# Antibody substitutions against a PapB/FocB family regulator

The target was the PapB/FocB family fimbrial expression transcriptional regulator from Neptuniibacter halophilus.

Target sequence: MFKKGKTSPEHVALLLEQVPIRAGSQAVRDAATEYMVNGGSQPEIAAKYEVEQASISRLVSRLRELNDWAVNVAKYND

Starting Fv, each chain numbered sequentially: VH: EVQLQESGPSLVKPSQTLSLTCSVTGDSVTSLSLSWIRKFPGNKLEYMGYITPLGSTSYHPSLKSRISITRDTSKNQHYLQLSSVTTEDTATYYCANLLRGYWGEGTLVTVSA VL: DIVLTQSPATLSVTPGDSVSLSCRASQSVDSYLHWYQQKSHESPRLLIKYASTLMSGIPSRFSGSGSGTDFTLSINSVETEDFGMYFCQQRYDWPLTFGGGTKLEIK

All structures and binding effects here were computed, so none should be taken as an experimental result.

## CDR-H2 and the light chain loops

The first variant combined heavy p.Ser56Arg with light p.Tyr50Asn, and predicted affinity was lower than for the starting template. Heavy Ser56 had hydrogen bonded to target Asp30 and rested against Gln26, while light Tyr50 had bonded to target Glu52. The variant could not be placed reliably, and either substitution might have been responsible.

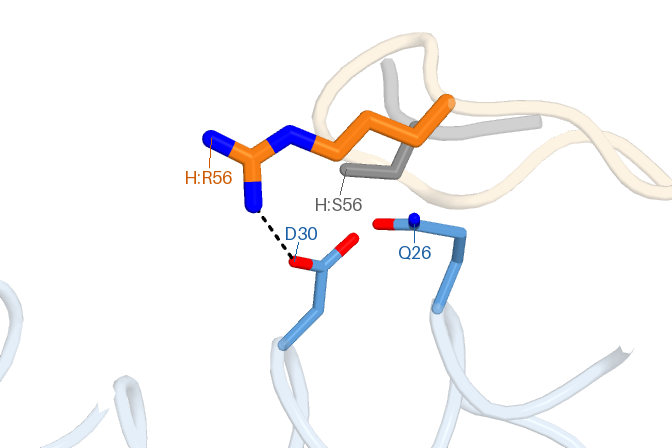
Heavy p.Ser56Arg near target Gln26 and Asp30, with the old side chain gray, the new one orange and target residues blue. The close-ups each come from a single predicted structure, whose polar contacts are dashed; some don't hold up in repeat predictions, and the text doesn't count them.

Heavy p.Leu32Ile and p.Tyr50Phe, together with light p.Tyr50Asn, made a much poorer predicted binder. Heavy Leu32 had only grazed target Lys48, but heavy Tyr50 had hydrogen bonded to the backbone of target Gly24 and Ala27. Removing the hydroxyl from both tyrosine positions was a plausible cause, though no dependable structure emerged to check.

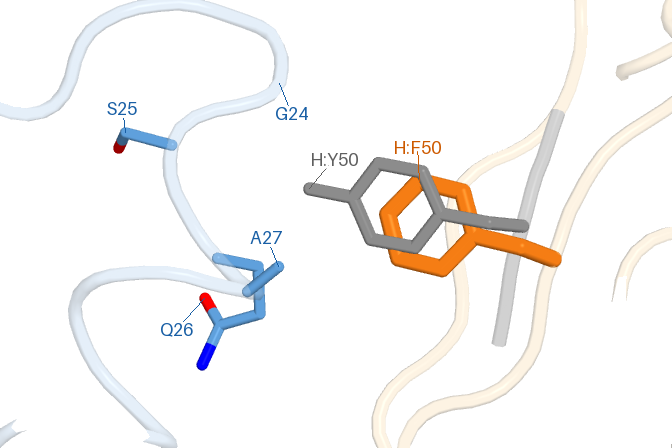
Heavy p.Tyr50Phe beside target Gly24, Ser25, Gln26 and Ala27.

With light p.Arg91Phe alone, predicted affinity was far lower. The arginine had donated a hydrogen bond to the backbone of target Glu50. Phenylalanine offers neither a side-chain donor nor a positive charge, which may explain why the binding mode became uncertain.

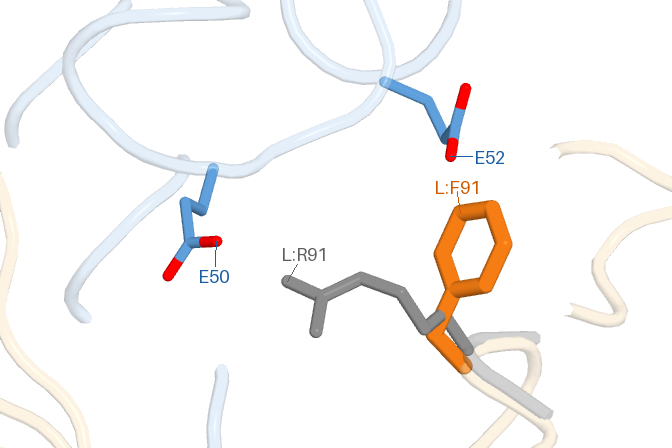
Light p.Arg91Phe, overlaid on the template's pose, near target Glu50 and Glu52.

## CDR-H1 and neighboring CDR-H2

Heavy p.Thr30Lys, p.Ser33Glu and p.Ser35Asn together gave much lower predicted affinity. Thr30 and Ser35 had made only faint contact, whereas Ser33 had hydrogen bonded to the backbone of target Lys48 and Tyr49. A carboxylate would probably sit badly against backbone carbonyls, but the complex was too uncertain to single out a cause.

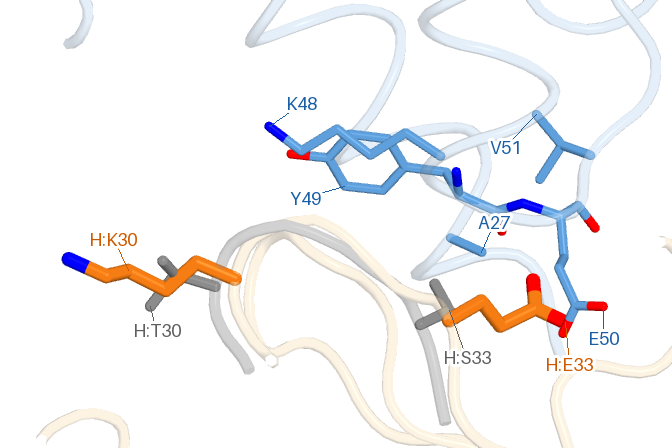
Heavy p.Ser33Glu and p.Thr30Lys, overlaid on the template's pose, with target Ala27 and Lys48 through Val51.

Heavy p.Ser56Glu was a far poorer predicted binder by itself. It replaced the hydroxyl bonded to target Asp30 with a longer, negatively charged group. No reliable placement was found, and repulsion from Asp30 was a likely contributor.

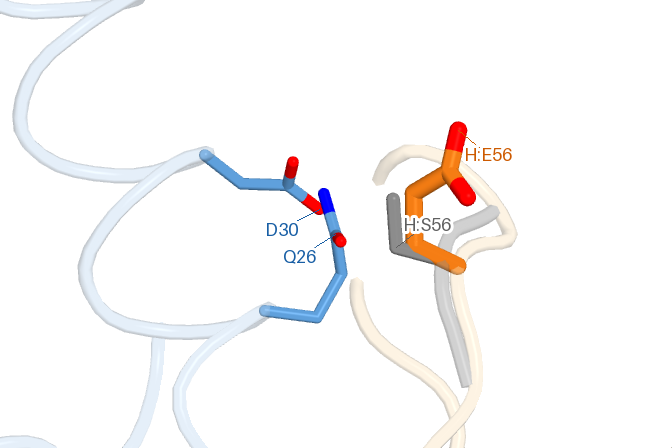
Heavy p.Ser56Glu beside target Gln26 and Asp30.

For heavy p.Ser33Asp, predicted affinity was again much lower. The serine's backbone-directed bonding gave way to an ill-defined complex. This single substitution suggested that an acid, unable to donate a side-chain hydrogen bond and close to target Glu50, did not suit the position.

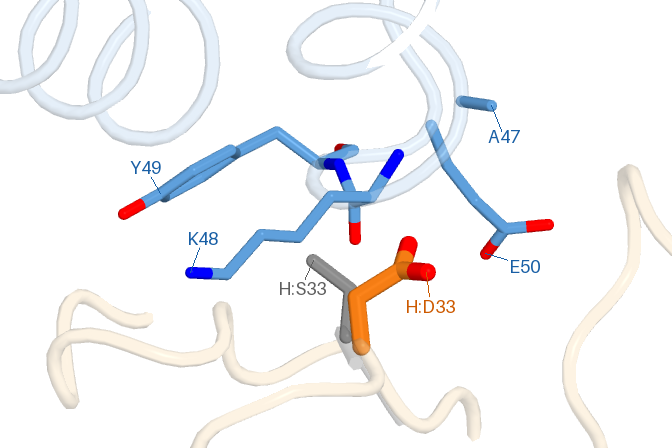
Heavy p.Ser33Asp, overlaid on the template's pose, with target Ala47 through Glu50.

Heavy p.Ser31Ala left predicted affinity essentially unchanged. Both residues merely brushed target Lys48, so the hydroxyl apparently contributed little. The starting design remained the template.

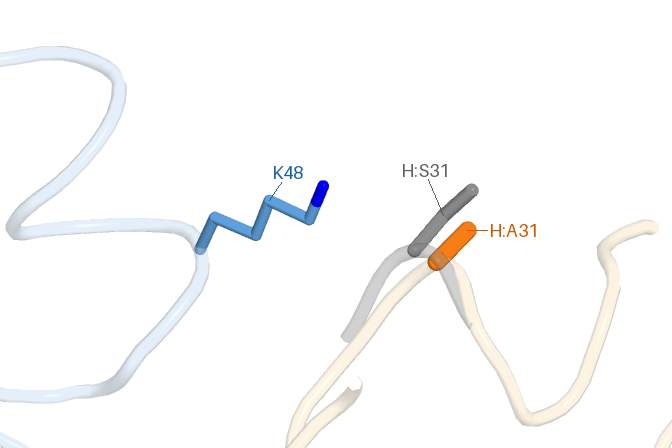
Heavy p.Ser31Ala next to target Lys48.

Tried alone, heavy p.Ser35Asn made a much better predicted binder. Serine had hardly reached target Glu50, while the longer asparagine hydrogen bonded to it, as suits an amide facing an acid. Heavy Ser33 and Leu99 also settled against Glu50, and heavy Asn97 lost its contact there. The earlier triple variant had evidently masked this benefit. This design became the template.

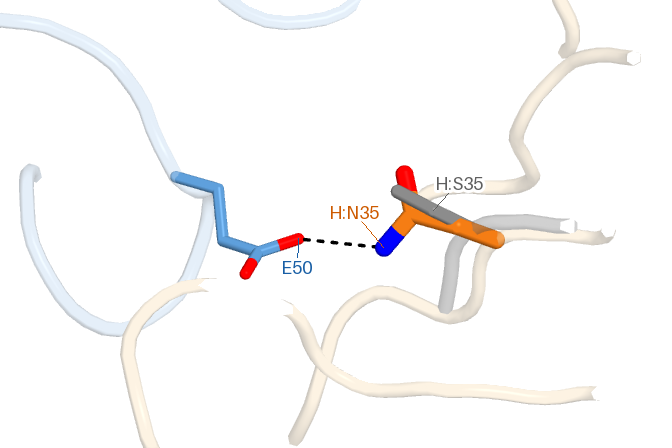
Heavy p.Ser35Asn with target Glu50.

Combining heavy p.Ser33Asn with light p.Tyr32Ser and p.Arg91His produced about the same predicted affinity. Heavy Asn33 traded the bonds to the target backbone for one to Glu50. Light Ser32 bonded to target Glu52, where tyrosine had only made contact, but light Tyr50 lost its hold on that residue. Light His91 kept the bond to the Glu50 backbone. Gains and losses may have cancelled, and the template was retained.

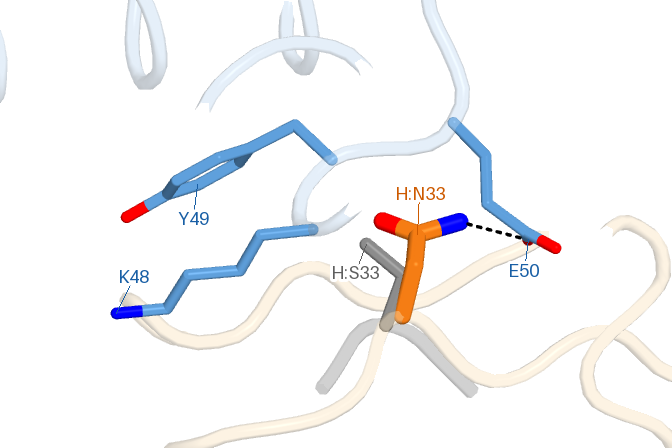
Heavy p.Ser33Asn beside target Lys48, Tyr49 and Glu50.

The variant carrying heavy p.Ser33Thr, p.Asn35Leu and p.Ser56Thr was a far poorer predicted binder. Both threonines preserved the serines' contacts, and light Asp93 even gained a salt bridge to target Arg22. Heavy Leu35, however, lay against target Glu50 without hydrogen bonding. A hydrocarbon beside that carboxylate was the likeliest problem, although it was not tested alone.

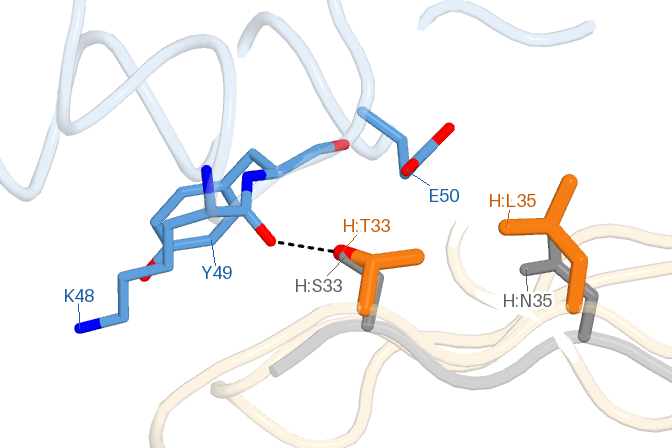
Heavy p.Ser33Thr and p.Asn35Leu near target Lys48, Tyr49 and Glu50.

Predicted affinity was higher with heavy p.Ser33Gln and p.Ser58Ala. Gln33 gave up the bonds to target Lys48 but kept one to the Tyr49 backbone and still lay against Tyr49 and Glu50. Ala58, like the serine, only skimmed the target. Heavy Tyr50 gained contact with target Gln26, and heavy Asn97 bonded to Glu50. Neither substitution could be credited separately, and both entered the template.

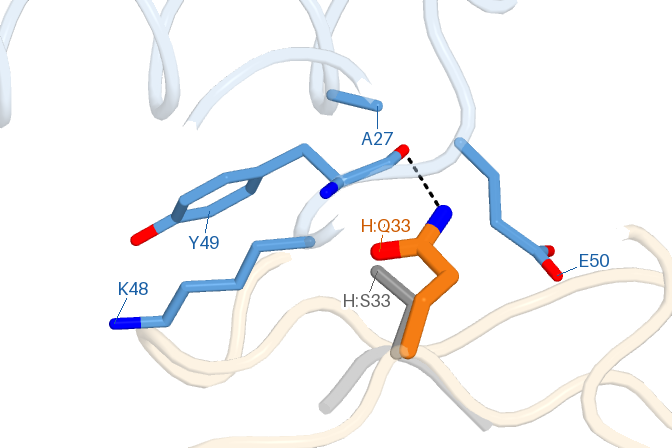
Heavy p.Ser33Gln with target Ala27, Lys48, Tyr49 and Glu50.

## CDR-H3 and the surrounding loops

Heavy p.Asn97Ala with light p.Ser31Thr and p.Tyr32Asn yielded a better predicted binder. Heavy Ala97 surrendered the bond to target Glu50, and light position 31 had no consistent contact before or after. Light Asn32 hydrogen bonded to target Glu52 while light Tyr50 stopped doing so, and heavy Leu54 reached target Thr33. A compact amide may have suited Glu52, but these exchanges did not clearly explain the gain. All three were carried into the template.

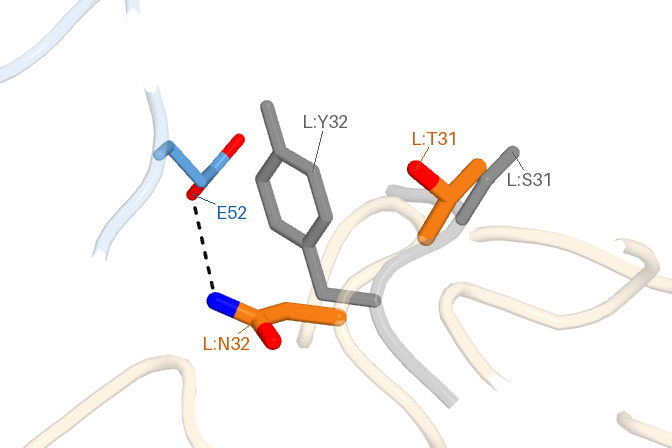
Light p.Tyr32Asn and p.Ser31Thr with target Glu52.

Heavy p.Leu98His plus light p.Trp94Leu gave much lower predicted affinity. Heavy His98 retained the main-chain bond to target Glu50, but light Leu94 no longer covered target Ala23 and Gly24. Heavy Gln33 and Tyr50 also lost bonds to the target backbone. The broad tryptophan ring may have helped seat the whole interface, though the histidine could have contributed to the loss.

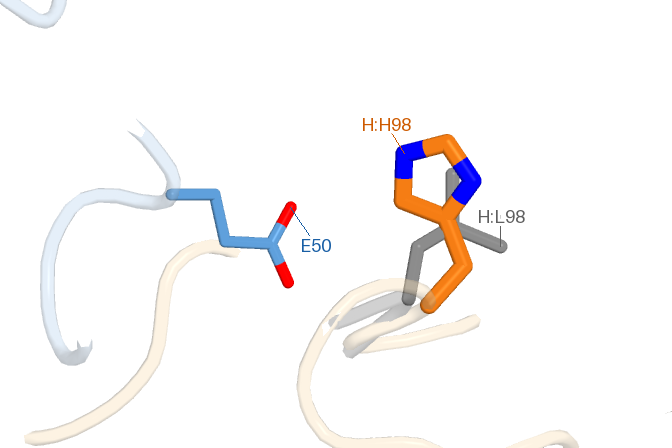
Heavy p.Leu98His beside target Glu50.

With heavy p.Ala58Gln and p.Leu99Arg alongside light p.Tyr50Gly, predicted affinity was far lower. Heavy Gln58 bonded to the backbone of target Gly24, heavy Arg99 to that of Ala46 and Val51, and heavy Ser56 to Gln26. Meanwhile, light Gly50 lost touch with target Glu52, heavy Gln33 lost its bond to Tyr49, and heavy Tyr50 let go of Gln26. The new bonds apparently did not compensate for disturbing established ones.

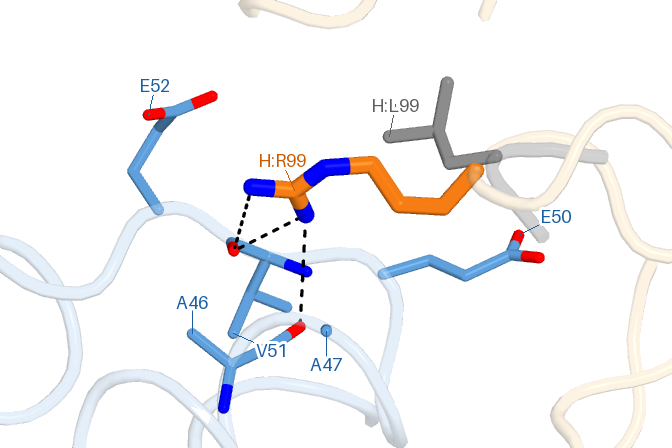
Heavy p.Leu99Arg with target Ala46, Ala47, Glu50, Val51 and Glu52.

## CDR-H2 with CDR-L1 and CDR-H3

Pairing heavy p.Tyr50Arg with light p.Asn32Asp produced a much poorer predicted binder. The tyrosine had bonded to the backbone of target Gly24, Gln26 and Ala27, which arginine scarcely contacted, and heavy Thr52 lost its packing against Asp30. Light Asp32 replaced a hydrogen bond to target Glu52 with a nearby like charge. Both substitutions plausibly hurt.

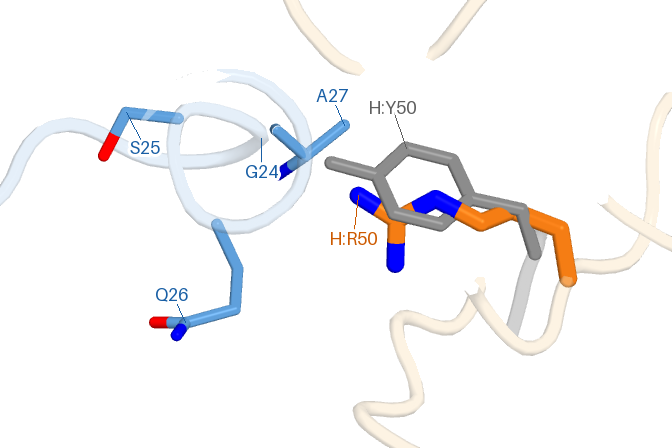
Heavy p.Tyr50Arg near target Gly24 through Ala27.

Heavy p.Leu54Glu, p.Leu98Ser and p.Arg100Met together resulted in far lower predicted affinity. Leu54 had nestled against target Asp30, Thr33 and Tyr49, Leu98 had bonded to Glu50 through its main chain, and Arg100 had lightly touched Ala47 and Glu50. Adding an acid and removing a base near acidic residues probably hurt, but no trustworthy complex was available to confirm it.

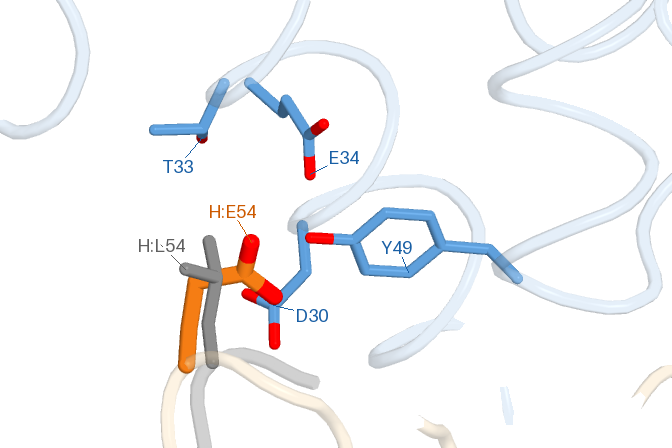
Heavy p.Leu54Glu, overlaid on the template's pose, with target Asp30, Thr33, Glu34 and Tyr49.

## What this target wants from a binder

The best design carried heavy p.Ser33Gln, p.Ser35Asn, p.Ser58Ala and p.Asn97Ala, with light p.Ser31Thr and p.Tyr32Asn. It was a far better predicted binder than the start, and its interface was modelled with confidence.

Final Fv: VH: EVQLQESGPSLVKPSQTLSLTCSVTGDSVTSLQLNWIRKFPGNKLEYMGYITPLGSTAYHPSLKSRISITRDTSKNQHYLQLSSVTTEDTATYYCAALLRGYWGEGTLVTVSA VL: DIVLTQSPATLSVTPGDSVSLSCRASQSVDTNLHWYQQKSHESPRLLIKYASTLMSGIPSRFSGSGSGTDFTLSINSVETEDFGMYFCQQRYDWPLTFGGGTKLEIK

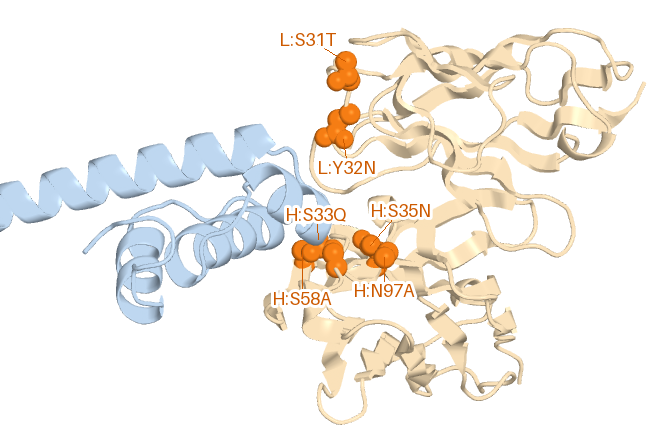
The final complex, with the target pale blue, the binder pale orange and side chains that differ from the start as orange spheres.

The predictions favored hydrogen bond donors around target Glu50. Heavy Asn35 was the clearest gain, supported by the main chain of heavy Leu98 and Leu99 and by light Arg91, which also formed a salt bridge in the final model. Histidine at light 91 was tolerated in combination, whereas phenylalanine alone was costly. Neutral amides at heavy 33 and light 32 suited target Tyr49 and Glu52, although both arrived with other substitutions.

Along target Ala23 to Asp30, the models favored keeping light Trp94 and heavy Tyr50 against the backbone, and the small hydroxyl side chains of heavy Thr52 and Ser56 at Asp30. Heavy Pro53 and Leu54 supplied nonpolar contact with target Tyr49.

Above all, the predictions argued against new acids facing target Asp30, Glu50 or Glu52, most directly at heavy 33 and 56. They also discouraged swapping the donors around Glu50 for nonpolar side chains, or adding long residues at the expense of existing contacts.